# Designing a minibinder for the PH domain of a fission yeast Rho GTPase-activating protein

Our target is the PH domain of probable Rho-type GTPase-activating protein 2 from Schizosaccharomyces pombe.

Target sequence: HAQKEGVLLKYIENSGLVSRYFYLKDNILYFAENRNSPVLGTIHLKDAQVNRYNANLPIFSIIDPPHEFLTGENYQSAFVIQEKQTETRTGTATVHVLLARDVEDQKSWLRAILRQVP

We begin with a helical minibinder of 70 residues: QSMRERLKGIHKNHLDFIRRKVESGEFSVAKARRKLRKARRIIRSNGFPLSEFERHIDRVERAIERAERQ

Co-folded model of the target and the binder:
Amino acid sequence: HAQKEGVLLKYIENSGLVSRYFYLKDNILYFAENRNSPVLGTIHLKDAQVNRYNANLPIFSIIDPPHEFLTGENYQSAFVIQEKQTETRTGTATVHVLLARDVEDQKSWLRAILRQVP
Amino acid sequence: QSMRERLKGIHKNHLDFIRRKVESGEFSVAKARRKLRKARRIIRSNGFPLSEFERHIDRVERAIERAERQ
């Protein structure tokens, strides 16, 4: 079924960090408002770049890092996914900053996600 | 600790961030007021009553008032 599922906080421009329910199936990460809610969006993992959060990552020359929301210990469980640019998936919409429950949860998510990035 | 409690902590840290930027002089009074209004909106949109953040909001407001006198 899903290779991994659970709640992550997702950075959304002008809304800050919001709670979303994620589930990973094949090489697509789906997210919804809640576990039984309709899918709000997808993150395509094929050829994506996945990193632990670091404000110096090259992708932050494209968007501003969310400094206001990732302060203190919060950044330790944060990670970033940059989708491959395509005709329909471009720019800032392809950059996703996610915050796990804690560092162990982050490691579990990264392990599962990285298996899906060829 | 629930994700709701974690998100509450994140909002408190965000208010503290605004306070520190005012205290350091990096934010003008006008910018700090805009950031504080936006922070309140974000807190409410995430389902939190502002009463849960009174102390943090008050600290930001006092920092802005101090900066105004300078």

The site on the target combines strand residues, including Val7 to Leu9, Ser15 to Ser19 and Leu99, with helical residues such as Glu68, Phe69, Asn74 and Ser77. Loops contribute Asn14, Thr71, Ala100 and Arg101. The binder meets this surface with its first two helices.

All the structures and binding outcomes here are computed predictions, with no affinity measurements behind them. At each step, a script makes a mutation in the best design so far, which we call the template, and we compare the two.

## Step 1: K38R

We start with K38R, in the binder's second helix, and predicted binding is essentially unchanged. Lysine hydrogen-bonds to the target's Asn14 and rests against it. Arginine stays against Asn14 but trades the hydrogen bond for a salt bridge to the target's Glu68. The exchange appears to be an even one, and the template keeps Lys38.

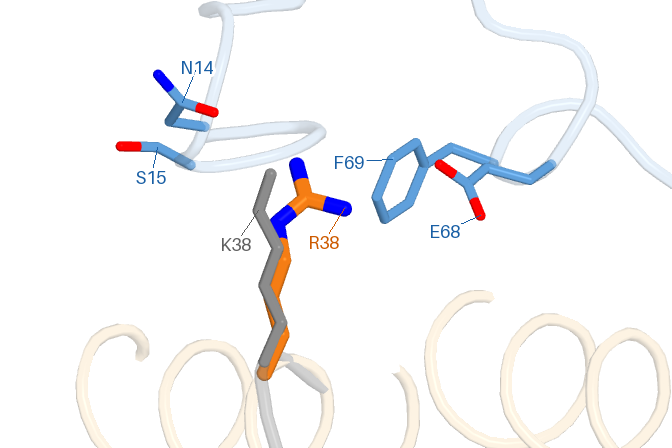
K38R near the target's Asn14, Ser15, Glu68 and Phe69, with the old side chain gray, the new one orange and target residues blue. Only one of the repeated predictions is pictured each time, with dashes for its possible hydrogen bonds; the description keeps to bonds found in a majority of the models.

## Step 2: K35L

K35L, on the same helix, is predicted to impair binding. The binder's Lys35 forms a salt bridge with the target's Glu68, whereas the leucine variant cannot be placed on the target with confidence. Leucine has no charge to offer a carboxylate, so the missing bridge is the likely cause. Lys35 stays.

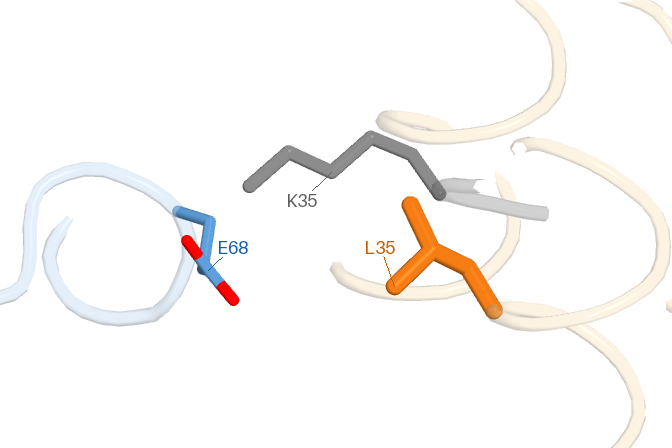
K35L beside the target's Glu68.

## Step 3: M3Y

Moving to the first helix, we try M3Y, and the modelled interface deteriorates sharply. Methionine lies against the target's Val7, Leu8, Leu9 and Arg101; with tyrosine, no reliable binding arrangement emerges. A flexible chain can mould itself to such a surface in a way that a broad, rigid ring probably cannot. We keep methionine.

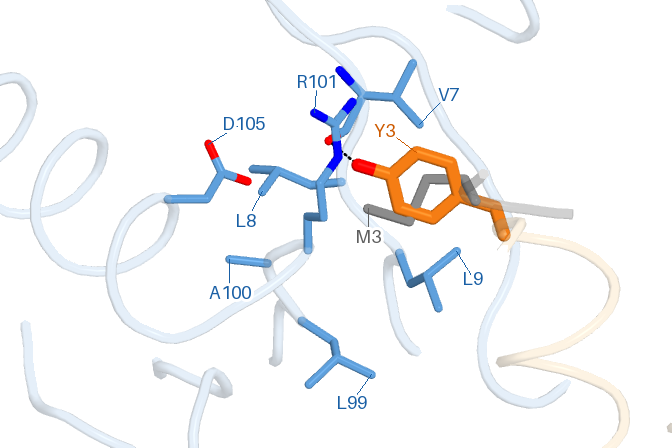
M3Y among the target's Val7, Leu8, Leu9, Leu99, Ala100 and Arg101.

## Step 4: F17Y

With F17Y, also in the first helix, the design is level with the template by the score. Either ring leans on the target's Glu68, and the added hydroxyl finds no hydrogen-bond partner. It seems to be tolerated without contributing, so the binder retains Phe17.

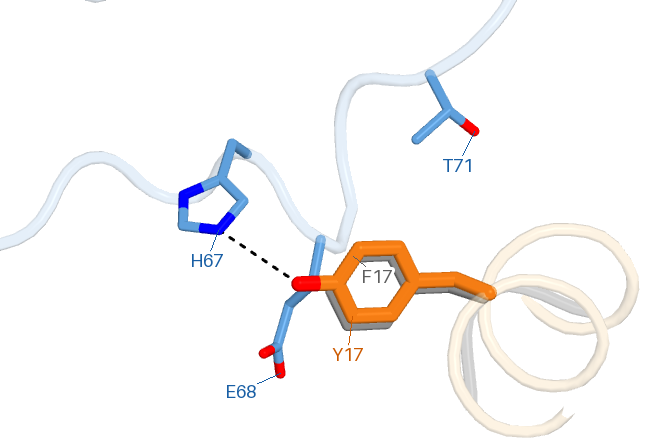
F17Y next to the target's His67, Glu68 and Thr71.

## Step 5: M3F

The M3F variant underperforms in silico. Methionine's fit against the target's Val7 to Leu9 and Arg101 again gives way to an uncertain placement. Phenylalanine lacks tyrosine's hydroxyl, and the penalty is smaller, but both rings fall short. That suggests greasiness is not enough and shape matters too. Met3 remains.

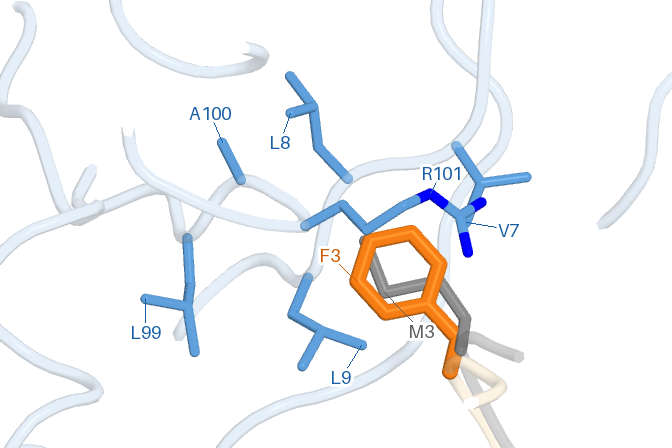
M3F with the target's Val7, Leu8, Leu9, Leu99, Ala100 and Arg101.

## Step 6: L7F

One turn along the first helix, L7F is predicted to bind much worse. The binder's leucine sits against the target's Leu17, while the phenylalanine variant has no dependable position on the target. There may simply be too little room for a ring beside this strand. The template is unchanged.

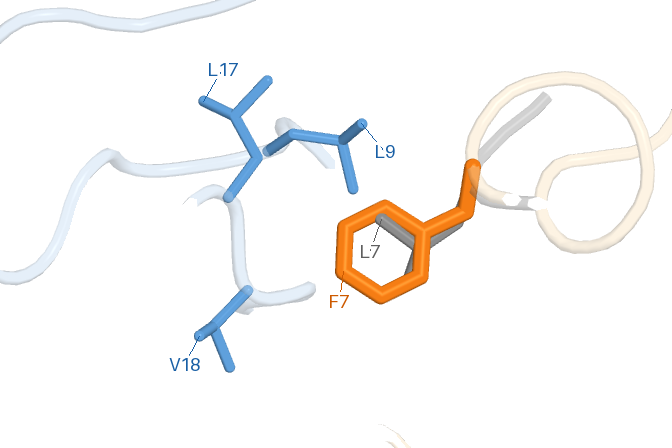
L7F facing the target's Leu9, Leu17 and Val18.

## Step 7: N46H

N46H, in the second helix, is far superior by the score. Asparagine only grazes the target's Ser15, Leu17 and Val18. Histidine makes a hydrogen bond to the backbone of Ser15 and settles against Val18. Its ring offers both polar nitrogens and a flat face, which plausibly suits a backbone group lying next to a hydrophobic side chain.

Contacts shift elsewhere too. The binder's Met3 leaves the target's Val7 and Arg101 for Ser19, Arg6 gains contact with Leu9 but loses its hydrogen bond to Ser77, and the binder's Phe17 reaches the target's His67. This design becomes the template.

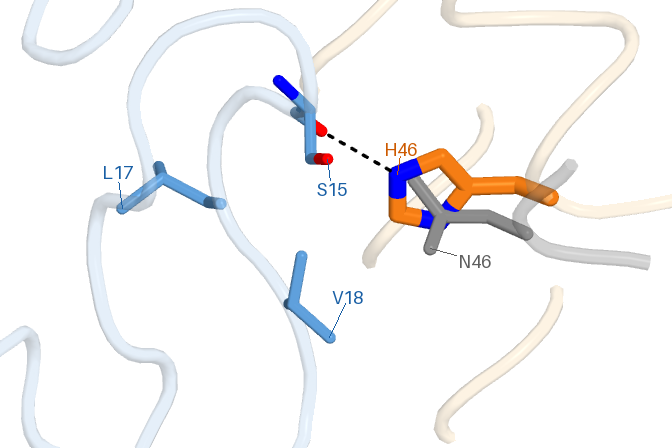
N46H alongside the target's Ser15, Leu17 and Val18.

## Step 8: I42L

With I42L, a turn earlier on that helix, the modelled interface deteriorates badly. Isoleucine nestles against the target's Asn14, Ser15 and Phe69, but leucine leaves the complex poorly defined. Notice that these side chains have the same atoms and branch at different points. We can infer that the fit depends on shape, and we keep Ile42.

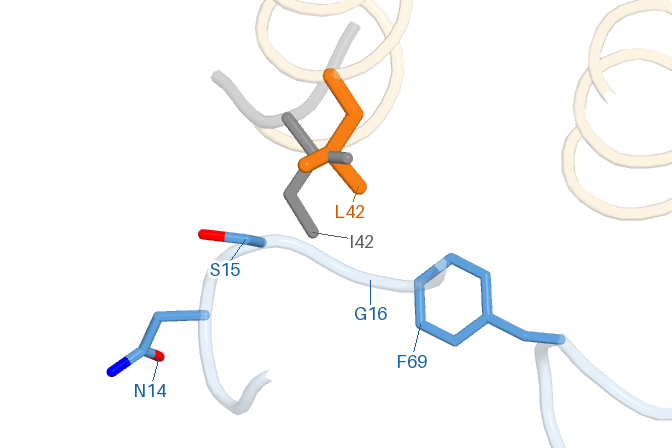
I42L amid the target's Asn14, Ser15, Gly16 and Phe69.

## Step 9: L7Q

Back in the first helix, L7Q is predicted to improve binding. In the current template, the binder's Leu7 touches the target's Leu9. Glutamine preserves that contact and adds a hydrogen bond to the backbone of the target's Leu17. Its slim stem and polar tip seem well matched to this strand.

Meanwhile, the binder's Met3 returns from the target's Ser19 to Val7 and Arg101, and Arg6 gives up Leu9 and recovers its bond to Ser77. We carry Gln7 forward alongside His46.

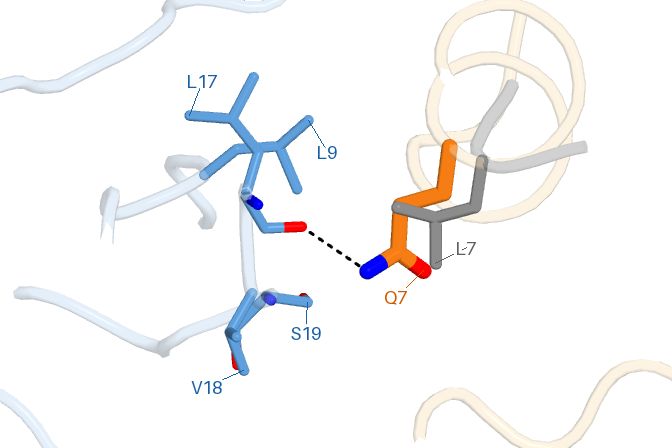
L7Q near the target's Leu9, Leu17, Val18 and Ser19.

## Step 10: F17Y

We revisit F17Y on this newer template, and predicted binding again holds steady. Both rings contact the target's His67, Glu68 and Thr71, and this time tyrosine also hydrogen-bonds to His67. Why that brings no benefit is unclear, though a hydroxyl must give up water to make such a bond. The binder keeps Phe17.

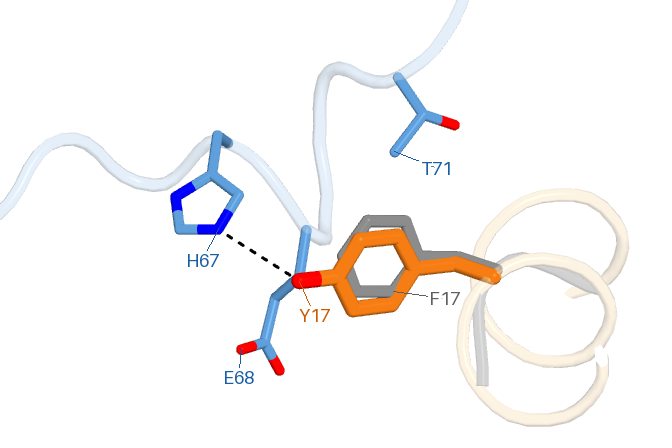
F17Y against the target's His67, Glu68 and Thr71.

## Step 11: N13I

N13I, in the first helix, is inferior by the score. Asparagine brushes the target's Thr71 and Asn74; isoleucine brushes these along with Glu68 and Phe69, without packing firmly. Elsewhere, the binder's Arg6 picks up the target's Asn74 and Ile10 picks up Phe69 and Leu99, while Phe17 loses Thr71 and Ile42 loses Phe69.

These mixed changes give no clear explanation, although a polar residue may suit this largely polar neighbourhood better. Asn13 stays.

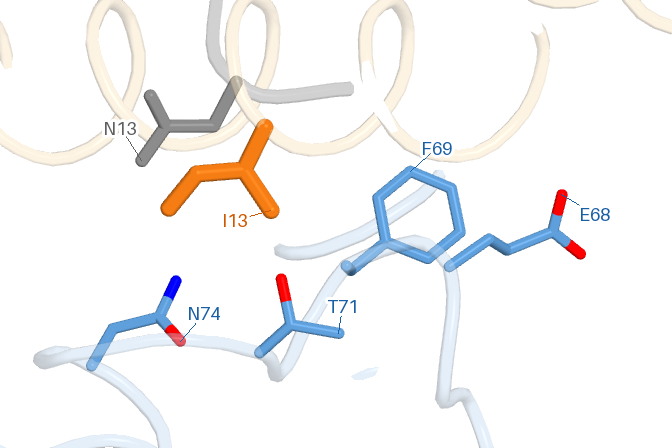
N13I with the target's Glu68, Phe69, Thr71 and Asn74.

## Step 12: Q7N

The Q7N variant underperforms by a wide margin in silico. Glutamine touches the target's Leu9 and bonds to the backbone of Leu17, whereas asparagine yields no trustworthy complex. The amide is the same, but it sits one carbon closer to the helix and probably cannot span the gap. The template holds on to Gln7.

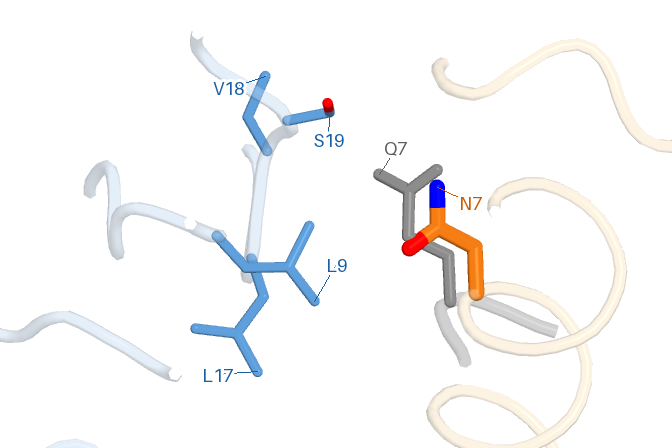
Q7N opposite the target's Leu9, Leu17, Val18 and Ser19.

## Step 13: I10V

I10V, in the first helix, outperforms the template in silico. Isoleucine and valine both rest on the target's Leu17, and the only other change is that the binder's Ile42 loses contact with the target's Asn14. The contacts do not explain the gain; perhaps the smaller side chain lets the helix sit more comfortably. Val10 joins Gln7 and His46 in the template.

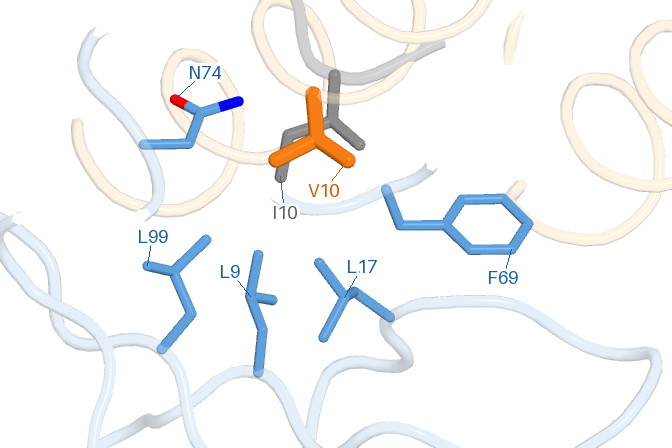
I10V among the target's Leu9, Leu17, Phe69, Asn74 and Leu99.

## Step 14: F17L

For F17L, the prediction is worse binding. Phenylalanine covers the target's Glu68 and Thr71, while leucine reaches only Glu68. The binder's Val10 gains contact with the target's Phe69, but His14 loses its hydrogen bond to Glu68. Since tyrosine is tolerated here, an aromatic ring may be what supports this part of the interface. We retain phenylalanine.

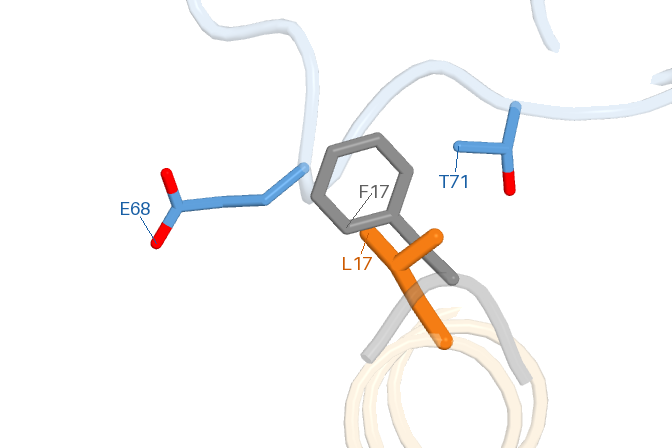
F17L beside the target's Glu68 and Thr71.

## Step 15: R6E

R6E, in the first helix, is predicted to impair binding severely. Arginine hydrogen-bonds to the target's Asn74 and Ser77 and to the backbone of Ala100 and Arg101, while lying against Asn74, Leu99 and Arg101. With glutamate, the binder's placement becomes unreliable. This shorter, negatively charged side chain cannot donate hydrogen bonds, so it presumably cannot sustain that network. Arg6 stays.

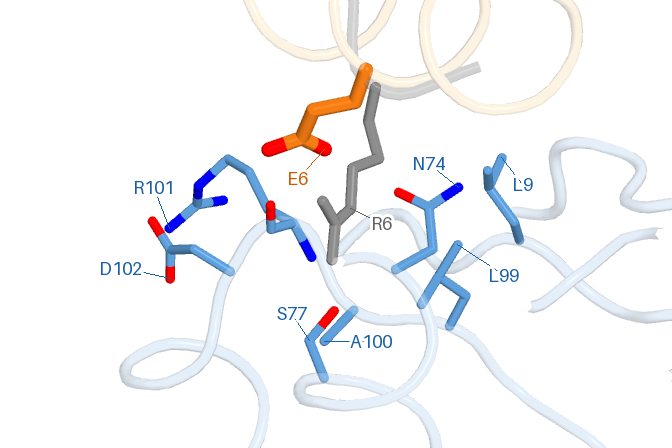
R6E, laid onto the earlier design's pose, with the target's Asn74, Ser77, Leu99, Ala100 and Arg101.

## Step 16: H46K

Returning to the second helix, we find H46K far inferior by the score. Histidine bonds to the backbone of the target's Ser15 and lies against Val18, but lysine produces no convincing arrangement. Although lysine can donate a hydrogen bond, its long, charged chain is probably a poor substitute for a compact ring. We keep His46.

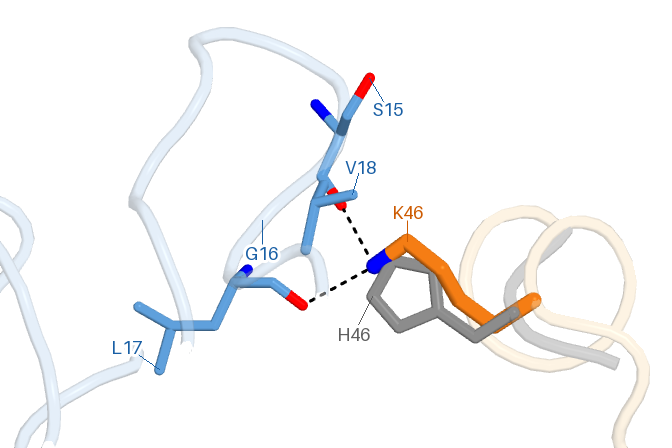
H46K along the target's Ser15, Gly16, Leu17 and Val18.

## Step 17: R6Y

With R6Y, the modelled interface deteriorates. Tyrosine keeps arginine's packing against the target's Leu99 and Arg101, adds Leu9 and Ala100, and still bonds to the backbone of Ala100. However, the links to Asn74, Ser77 and the backbone of Arg101 disappear. The new packing apparently cannot pay for the lost hydrogen bonds, and arginine remains.

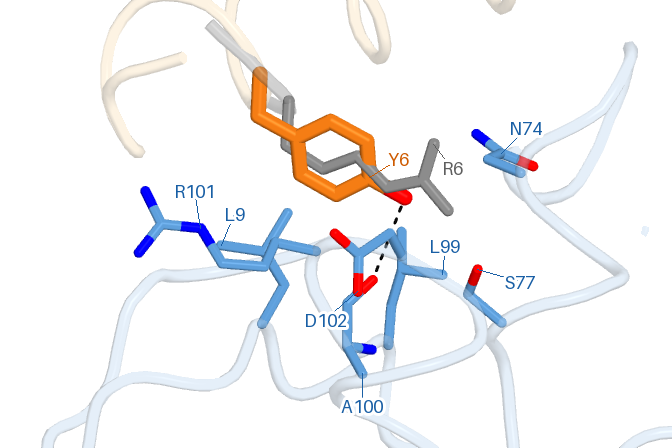
R6Y among the target's Leu9, Asn74, Ser77, Leu99, Ala100 and Arg101.

## Step 18: H46Y

H46Y is predicted to bind far worse. In place of histidine's hold on the target's Ser15 backbone and Val18, we get a complex too uncertain to interpret. Tyrosine has a ring, but a larger one, with its polar group farther out. Taken with asparagine and lysine, this suggests that both size and hydrogen-bond geometry matter here. His46 stays.

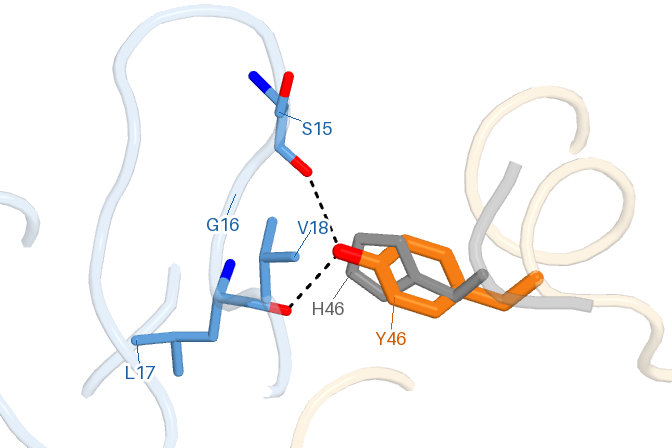
H46Y next to the target's Ser15, Gly16, Leu17 and Val18.

## Step 19: R6S

The R6S variant underperforms heavily in silico. Arginine's hydrogen bonds are gone, and serine merely skims the target's Leu9 and Arg101. Farther along the helix, the binder's His14 also loses its bond to the target's Glu68. Serine seems too short to replace either the bonding or the packing, which may be why it fares worse than tyrosine. We keep Arg6.

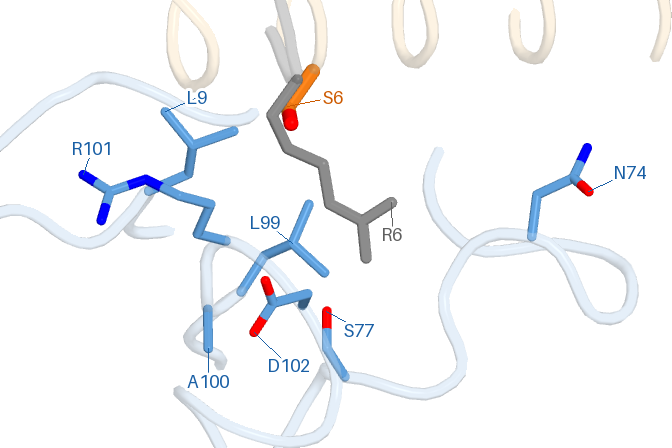
R6S with the target's Leu9, Asn74, Ser77, Leu99, Ala100 and Arg101.

## The resulting design

The best design overall comes from step 13 and carries L7Q, I10V and N46H. It is predicted to bind far better than the starting design, and its interface is modelled with confidence.

Final sequence: QSMRERQKGVHKNHLDFIRRKVESGEFSVAKARRKLRKARRIIRSHGFPLSEFERHIDRVERAIERAERQ

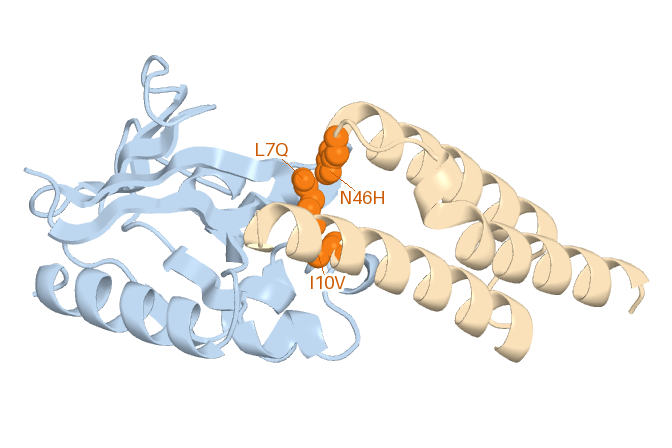
The whole final complex, with the target pale blue, the binder pale orange and the side chains that differ from the start as orange spheres.

## What this target wants from a binder

So what do the predictions favor? First, they favor side chains that hydrogen-bond to the target's backbone while also packing against it. The binder's Arg6 ties the Ala100 and Arg101 backbone to Asn74 and Ser77, Gln7 reaches the backbone of Leu17, and His46 pairs a bond to Ser15 with contact on Val18.

Second, they favor hydrophobic residues of particular shapes: flexible methionine at binder position 3 against the target's Val7 to Leu9, small valine at 10 against Leu17, and isoleucine at 42 against Ser15 and Phe69.

Third, they favor keeping the target's Glu68 engaged, with a positive charge at binder position 35 and an aromatic ring at 17. The binder's His14 also bonds to Glu68, though its role is not tested directly. Asparagine is preferred to isoleucine at 13, where it bonds to the target's Thr71 backbone in the final model, and either lysine or arginine serves at 38.

The predictions argue against aromatic rings at binder positions 3 and 7, a shortened amide at 7, and leucine at 17, 35 or 42. They also disfavor glutamate, serine or tyrosine at 6, and lysine or tyrosine at 46. At this site, a side chain's length and shape appear to count as much as its chemical class.